# Designing a nanobody against a Macrococcus helix-turn-helix protein

A phenylalanine in a loop near the target's C-terminus is the most distinctive residue of this site: side chains from both CDR2 and CDR3 of the starting nanobody gather around it. The target is a helix-turn-helix domain-containing protein from Macrococcus, and the sequence shown may be just one domain of it.

Target sequence: MVDVEELKRVMVNKGVTNERLSEELNIDPSTLYRRLKNKGSKFNIEEAQKIKEVLNLSDRAAIKIFFKK

Starting nanobody: QVQLQESGGGLVMTGGSLRLSCAVSGRISSSYAMAWFRQAPGKEREFVSGMILSNGYTYSADSVKDRFTISRDKTKNTVYLQMNSLKPEDTAVYYCAASRTIFALRHPRADNFAYWGQGTQVTVSS

Computed backbone of the complex, before any changes:
């Protein structure tokens, strides 16, 4: 499970828009929208790693977001 | 650069316990994910249990989560699999594996792990 609400909160805090994130992930904004609406279940390993890099997430923060139980 | 070597396998009776060890050598980052996989004859490798080294997050397959515990000894650079209440269906070659990304544990398939040990046989008899 992905904690999409926490991901959005971190994006706001870091000034990273959906538009910028979709560009960094090399996906259409509509694809990013669907990923977020589907609780992030479709983010693959490369996309998750890129999000961690763009947002400069610590391992702890990345685990909180991407390994929600 | 990373070498993994398993040990601790053997023959054990149903209901018994074993502790497997995975000695890790070479350059390893706290951002690595470590995992145990197993392969029974005629079957594909399947995920057993995994750990993120930086903070100790663990995740185990449903079939073993109440019986197997993954752990780490940082001072010996060793990862362990404590296997309790063993059953004949746990019979397999057990492999230690590593990935450079913590996200391999979101999708714990063998294809997502780059480093492998040679395996250690565990045999559980009736």

All structures and outcomes here are computational predictions, untested by experiment. Residues are numbered sequentially along each chain, not by an antibody scheme. Each step makes one or more substitutions in the incumbent, the best design so far, and is judged against it.

## Step 1: N55Q, T101M and I102W

The combination of N55Q in CDR2 with T101M and I102W in CDR3 underperforms badly in silico. In the incumbent, binder N55 grazes target I63, T101 hydrogen-bonds to target Q49, and I102 rests against target F67, the loop phenylalanine. Methionine lacks threonine's hydroxyl, and tryptophan may crowd the space that isoleucine fills. The variant cannot be placed reliably on the target, however, and no single substitution can be blamed.

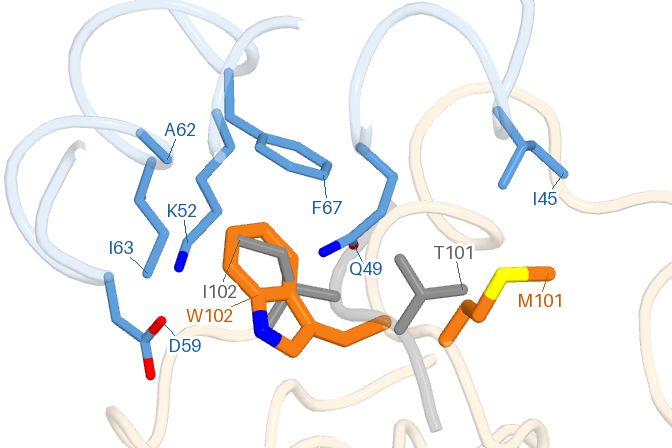
Binder I102W and T101M are shown near target Q49, I63 and F67, with old side chains in gray, new ones in orange and target residues in blue. In every panel, a dashed line is a polar contact in that particular model; some don't hold up in repeat predictions, and the text doesn't count them.

## Step 2: S31L

S31L, in CDR1, is predicted to diminish binding. The binder's serine forms a hydrogen bond with target D59, which a leucine side chain cannot do. The new binding geometry is uncertain, but replacing a carboxylate's polar partner with hydrocarbon is a plausible cost.

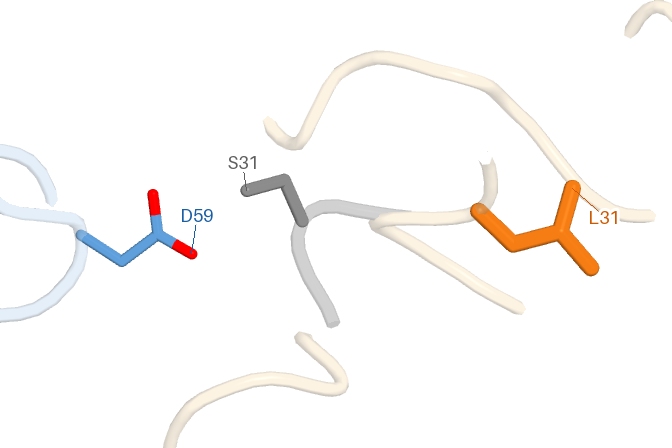
Binder S31L is shown beside target D59, with the variant laid onto the earlier design's pose.

## Step 3: Y57H

The CDR2 substitution Y57H is disfavored by the calculation. Binder Y57 lies against target F67, whereas the histidine variant yields no dependable complex. A smaller, more polar ring probably covers this hydrophobic surface less well.

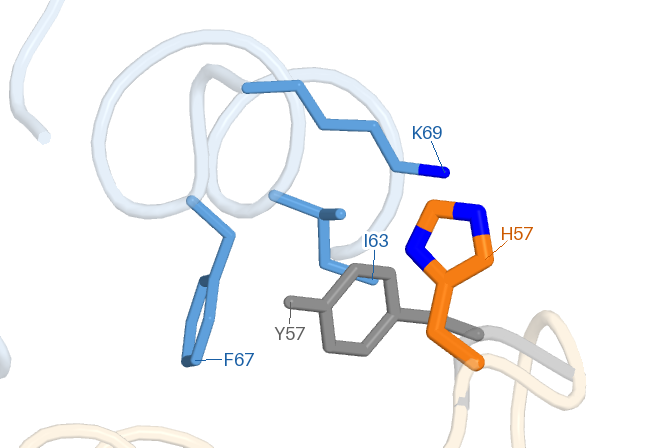
Binder Y57H appears with target I63, F67 and K69.

## Step 4: S54Y

With S54Y in CDR2, predicted binding is weaker. Binder S54 sits against target D59 and hydrogen-bonds to it. Tyrosine instead reaches target R60 and I63, while binder R106 gains a hydrogen bond to the backbone of target G40. These new contacts apparently do not repay the loss of a small, well-placed hydroxyl beside the aspartate.

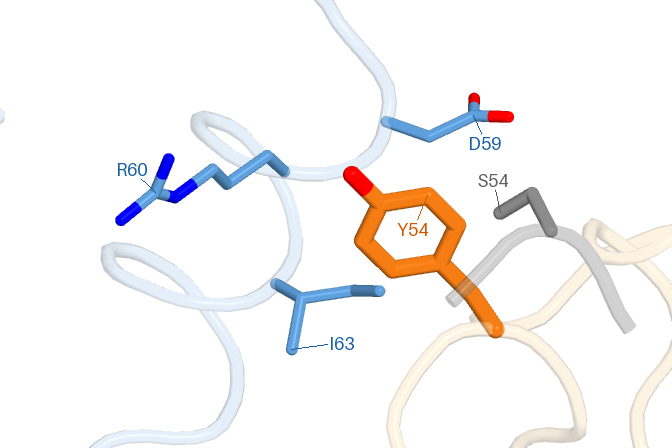
Binder S54Y is drawn with target D59, R60 and I63.

## Step 5: S31K, S54H and R106H

Together, S31K, S54H and R106H underperform in silico. Both binder serines hydrogen-bond to target D59. In CDR3, R106 hydrogen-bonds to the backbone of target F43 and F66 and leans on target F66 and F67. A lysine near an aspartate might seem attractive, but opposite charges need suitable geometry to pair. The variant has no trustworthy pose, and the effects of its substitutions cannot be separated.

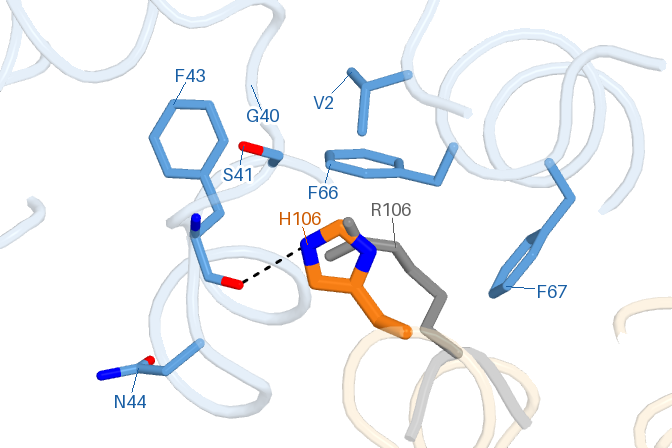
Binder R106H is shown among target residues including F43, F66 and F67.

## Step 6: L105F

L105F, in CDR3, is predicted to be damaging. Binder L105 contacts target F67, and an aromatic replacement could in principle stack there. No reliable arrangement emerges, though, which suggests that the larger, rigid ring fits less readily than leucine's branched chain.

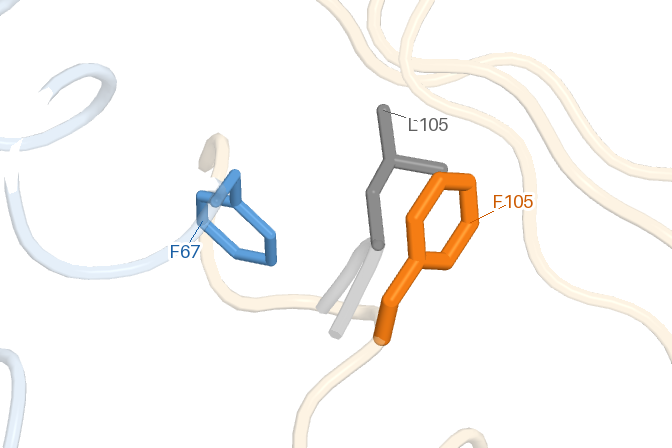
Binder L105F is shown next to target F67.

## Step 7: F103I

The calculation strongly disfavors F103I. Binder F103, in CDR3, nestles among target I45, A48, Q49, K52, F66 and F67, a pocket formed mostly by helices. Isoleucine is also hydrophobic, but it is shorter and branches close to the backbone. It probably cannot fill that space, although its own contacts remain unresolved.

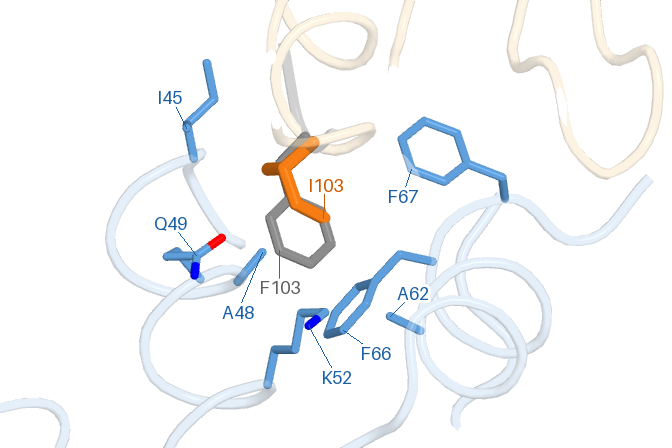
Binder F103I is drawn with target I45, A48, Q49, K52, A62, F66 and F67.

## Step 8: T101D, I102K and R106G

Predicted binding is much weaker with T101D, I102K and R106G. These CDR3 substitutions replace the partner of target Q49, put a charge where isoleucine meets target F67, and remove the side chain that bonds to the target backbone. The model cannot position the variant with confidence. Burying charge and loosening the loop with glycine are both possible costs, but neither is isolated here.

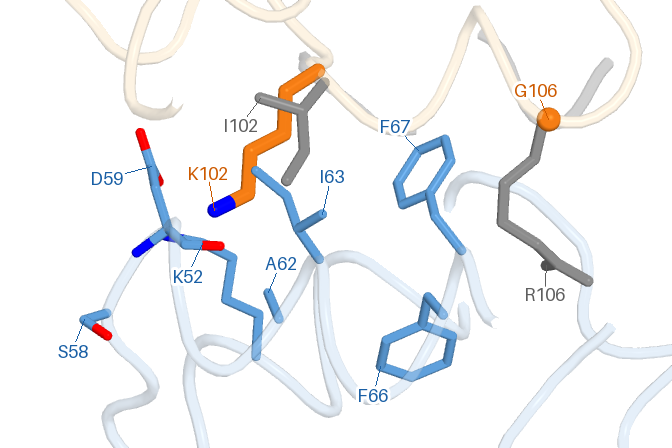
Binder R106G and I102K are laid onto the earlier design's pose, near target D59, I63, F66 and F67.

## Step 9: F103L

F103L underperforms in silico. The penalty is less severe than with isoleucine, though again no dependable complex results. Leucine branches farther from the backbone and may better mimic phenylalanine between target I45 and F66, but it still lacks the ring's broad, flat face.

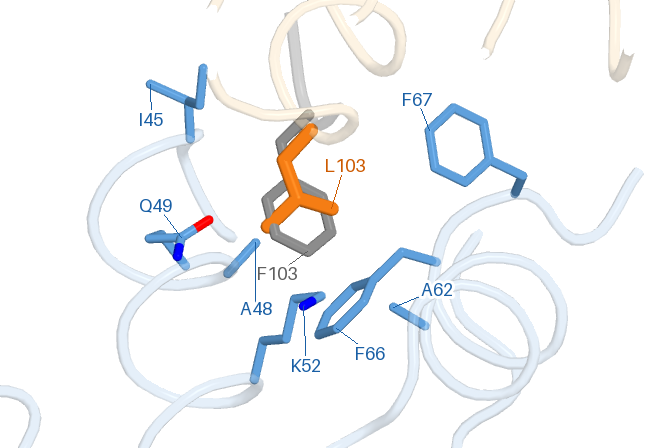
Binder F103L appears among target residues including I45, A48, K52 and F66.

## Step 10: L105K

L105K is predicted to diminish binding sharply. The binder's leucine gives target F67 a nonpolar neighbor, while lysine ends in a charge that prefers water. Where the lysine would settle is unclear, but a larger penalty than for phenylalanine suggests that hydrophobicity matters here as well as shape.

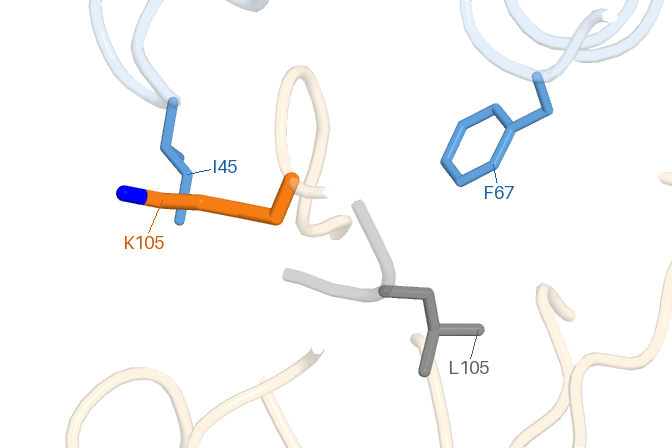
Binder L105K is shown with target I45 and F67, superimposed on the earlier design's pose.

## Step 11: I102V

I102V is disfavored by the calculation. Binder I102 touches target F67, and valine is smaller by just one methylene group. The variant's contacts cannot be read with confidence, but the shorter side chain may leave a gap.

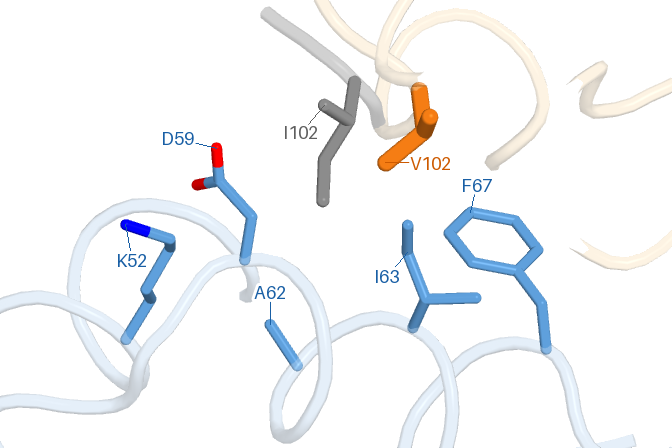
Binder I102V is drawn with target K52, D59, A62, I63 and F67.

## Step 12: F103Y

F103Y is predicted to be highly damaging. Tyrosine keeps the ring that sits among target I45, A48 and F66 and adds only a hydroxyl, yet no convincing pose is found. The pocket probably offers that hydroxyl too little room or no hydrogen-bonding partner. The starting design is still the incumbent.

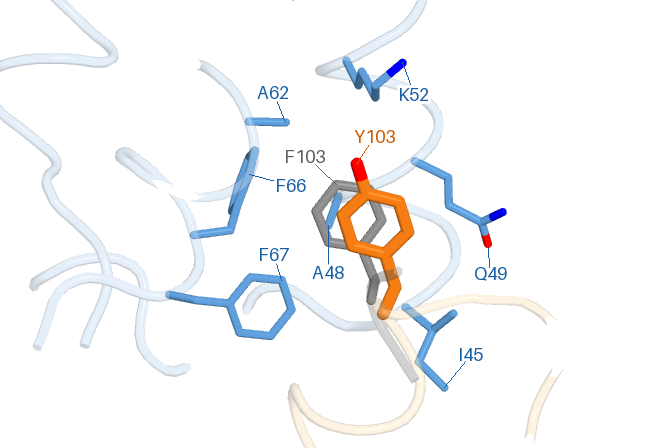
Binder F103Y is shown among target residues including A48, K52, A62 and F66.

## Step 13: R106M

R106M outperforms the starting design in silico and becomes the incumbent. The binder gives up arginine's hydrogen bonds to the backbone of target F43 and F66. Methionine keeps contact with target F67 and reaches target A48, while binder N55 settles against target I63.

Hydrogen bonds at an interface replace bonds to water, so their net value can be small. A flexible, neutral side chain may suit this largely nonpolar patch because it avoids the cost of stripping water from a charge.

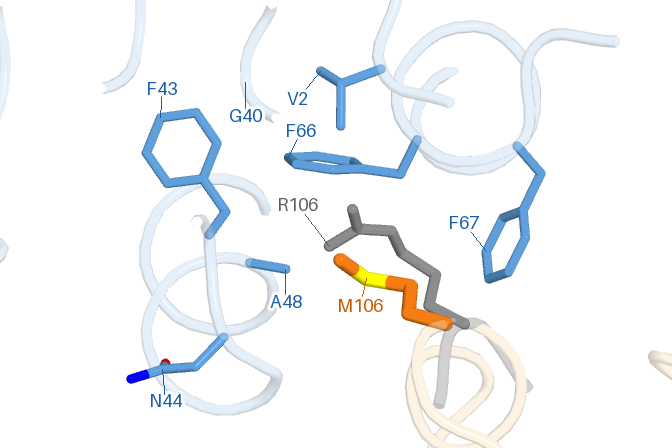
Binder R106M appears with target residues including F43, A48, F66 and F67.

## Step 14: S30P

S30P, in CDR1, is predicted to be tolerated, with essentially no change in binding. Binder S30 only brushes target D59, and proline makes no persistent contact, as befits a peripheral position. The substitution is not carried forward.

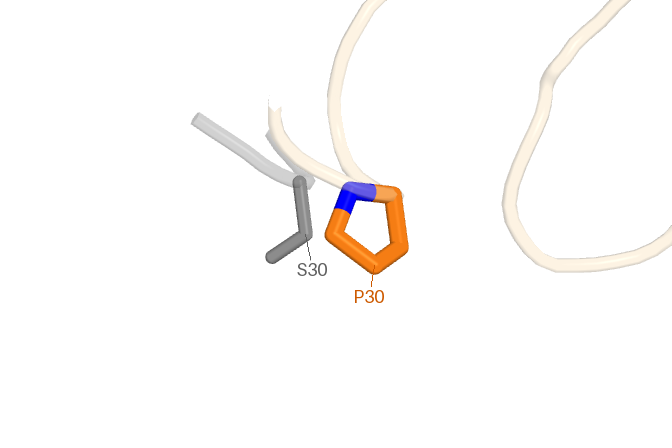
Binder S30P is shown with no target residue close enough to be drawn.

## Step 15: N55E

N55E is predicted to boost binding greatly, and it joins R106M in the incumbent. Binder N55 rests on target I63. Glutamate keeps that contact, extends to target D59 and R60, and forms a salt bridge with R60. Elsewhere, binder S54 regains its hydrogen bond to target D59, and binder F103 picks up target A62.

The charge pair is the likeliest source of the gain. Glutamate appears long enough to lay its methylene groups along the helix while presenting its carboxylate to the arginine.

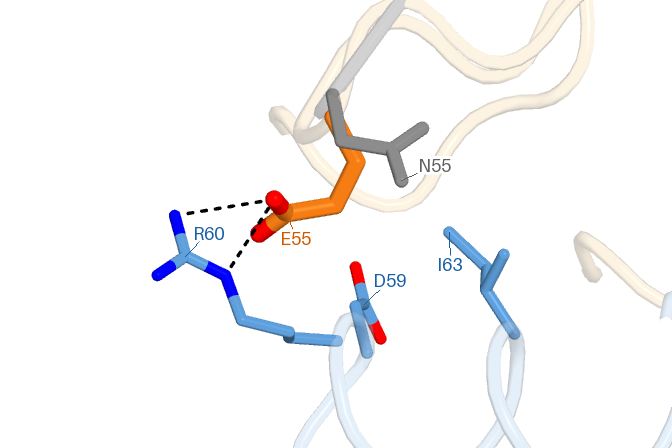
Binder N55E is drawn with target D59, R60 and I63.

## Step 16: S54D

Predicted binding is weaker with S54D. Serine's hydrogen bond to target D59 disappears, and the new aspartate makes no lasting target contact, plausibly because the carboxylates repel. Neighboring binder positions can thus need different chemistry: 55 reaches a basic residue, whereas 54 faces an acidic one.

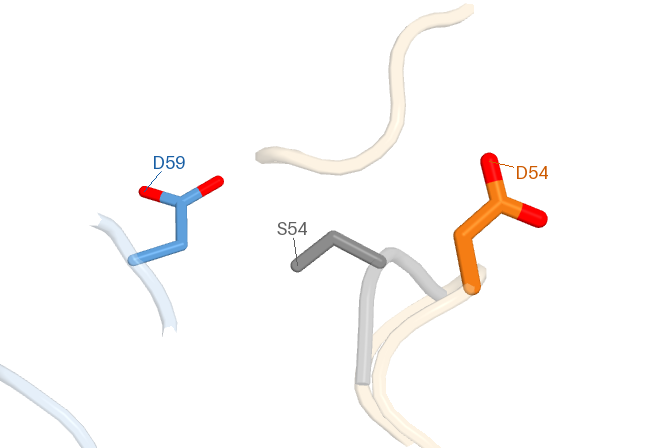
Binder S54D is shown beside target D59.

## Step 17: L105H

L105H underperforms by a wide margin in silico. Histidine touches target F67 as leucine does, and binder M106 even gains contact with target F43, so the contacts alone do not explain the result. Taken with lysine and phenylalanine, it suggests that polarity is especially costly at this position.

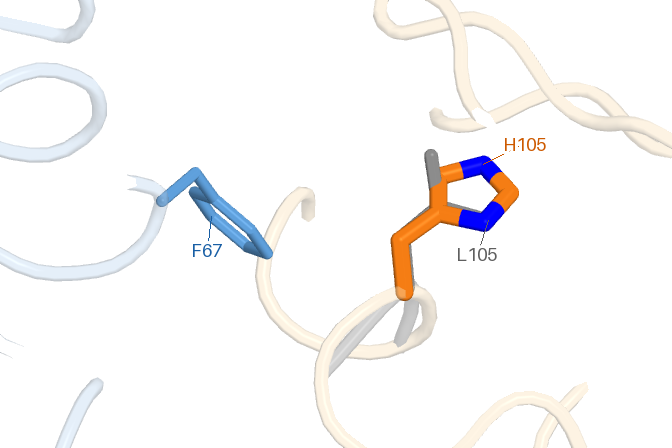
Binder L105H is shown against target F67.

## Step 18: Y32W, I102L and H107Y

The combination of Y32W, I102L and H107Y is predicted to be advantageous, and all are carried forward. At binder position 32, in CDR1, neither ring makes a sustained target contact. In CDR3, L102 retains isoleucine's contact with target F67 and adds target D59. Binder H107 lies against target I45, whereas Y107 spreads across target F43, N44 and I45 and hydrogen-bonds to the F43 backbone. The tyrosine changes the interface most visibly, but the credit belongs to the set because no substitution is tested alone.

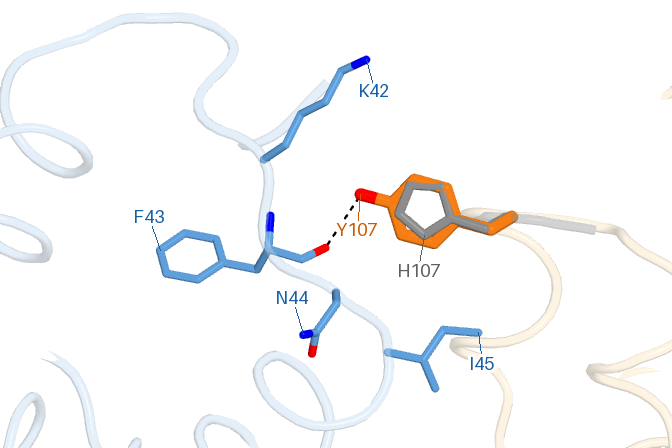
Binder H107Y is drawn with target K42, F43, N44 and I45.

## The final design: Y32W, N55E, I102L, R106M and H107Y

The incumbent after step 18 is the best design overall. It far outperforms the starting nanobody in silico, and its interface is modelled with confidence.

Final nanobody: QVQLQESGGGLVMTGGSLRLSCAVSGRISSSWAMAWFRQAPGKEREFVSGMILSEGYTYSADSVKDRFTISRDKTKNTVYLQMNSLKPEDTAVYYCAASRTLFALMYPRADNFAYWGQGTQVTVSS

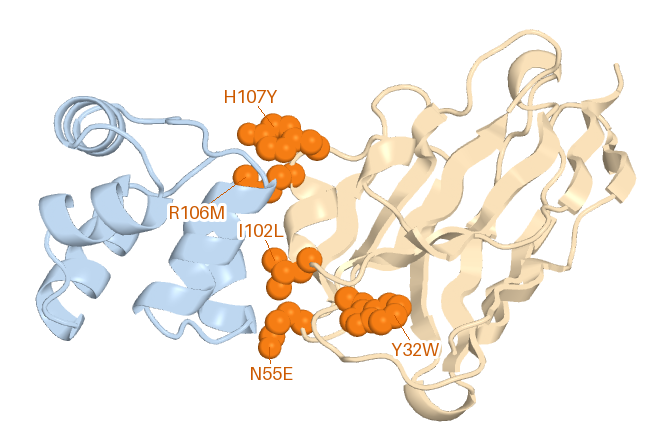
The whole final complex is shown with the target in pale blue, the binder in pale orange and the side chains that differ from the start as orange spheres.

## What this target wants from a binder

The predictions favor a closely fitted hydrophobic core. Binder position 103 calls for phenylalanine in the pocket lined by target I45, A48, Q49, K52, A62 and F66. Around target F67, the preferred binder residues are tyrosine at 57, leucine at 105, methionine at 106, and leucine or isoleucine at 102. Binder I52 and N112 also contact the target, although no alternatives are tested.

Around that core, the predictions favor matched polar partners: glutamate at binder position 55 for target R60, and serines at 31 and 54 for target D59. The best design also has binder T101 bonding to target Q49 and binder Y107 to the backbone of target F43, though their individual contributions are unknown.

The calculations argue against shrinking binder residues 102 or 103, adding a hydroxyl at 103, putting histidine at 57, or placing polar or aromatic side chains at 105. They also disfavor trading the serines beside target D59 for bulky residues or, at 54, for an acid.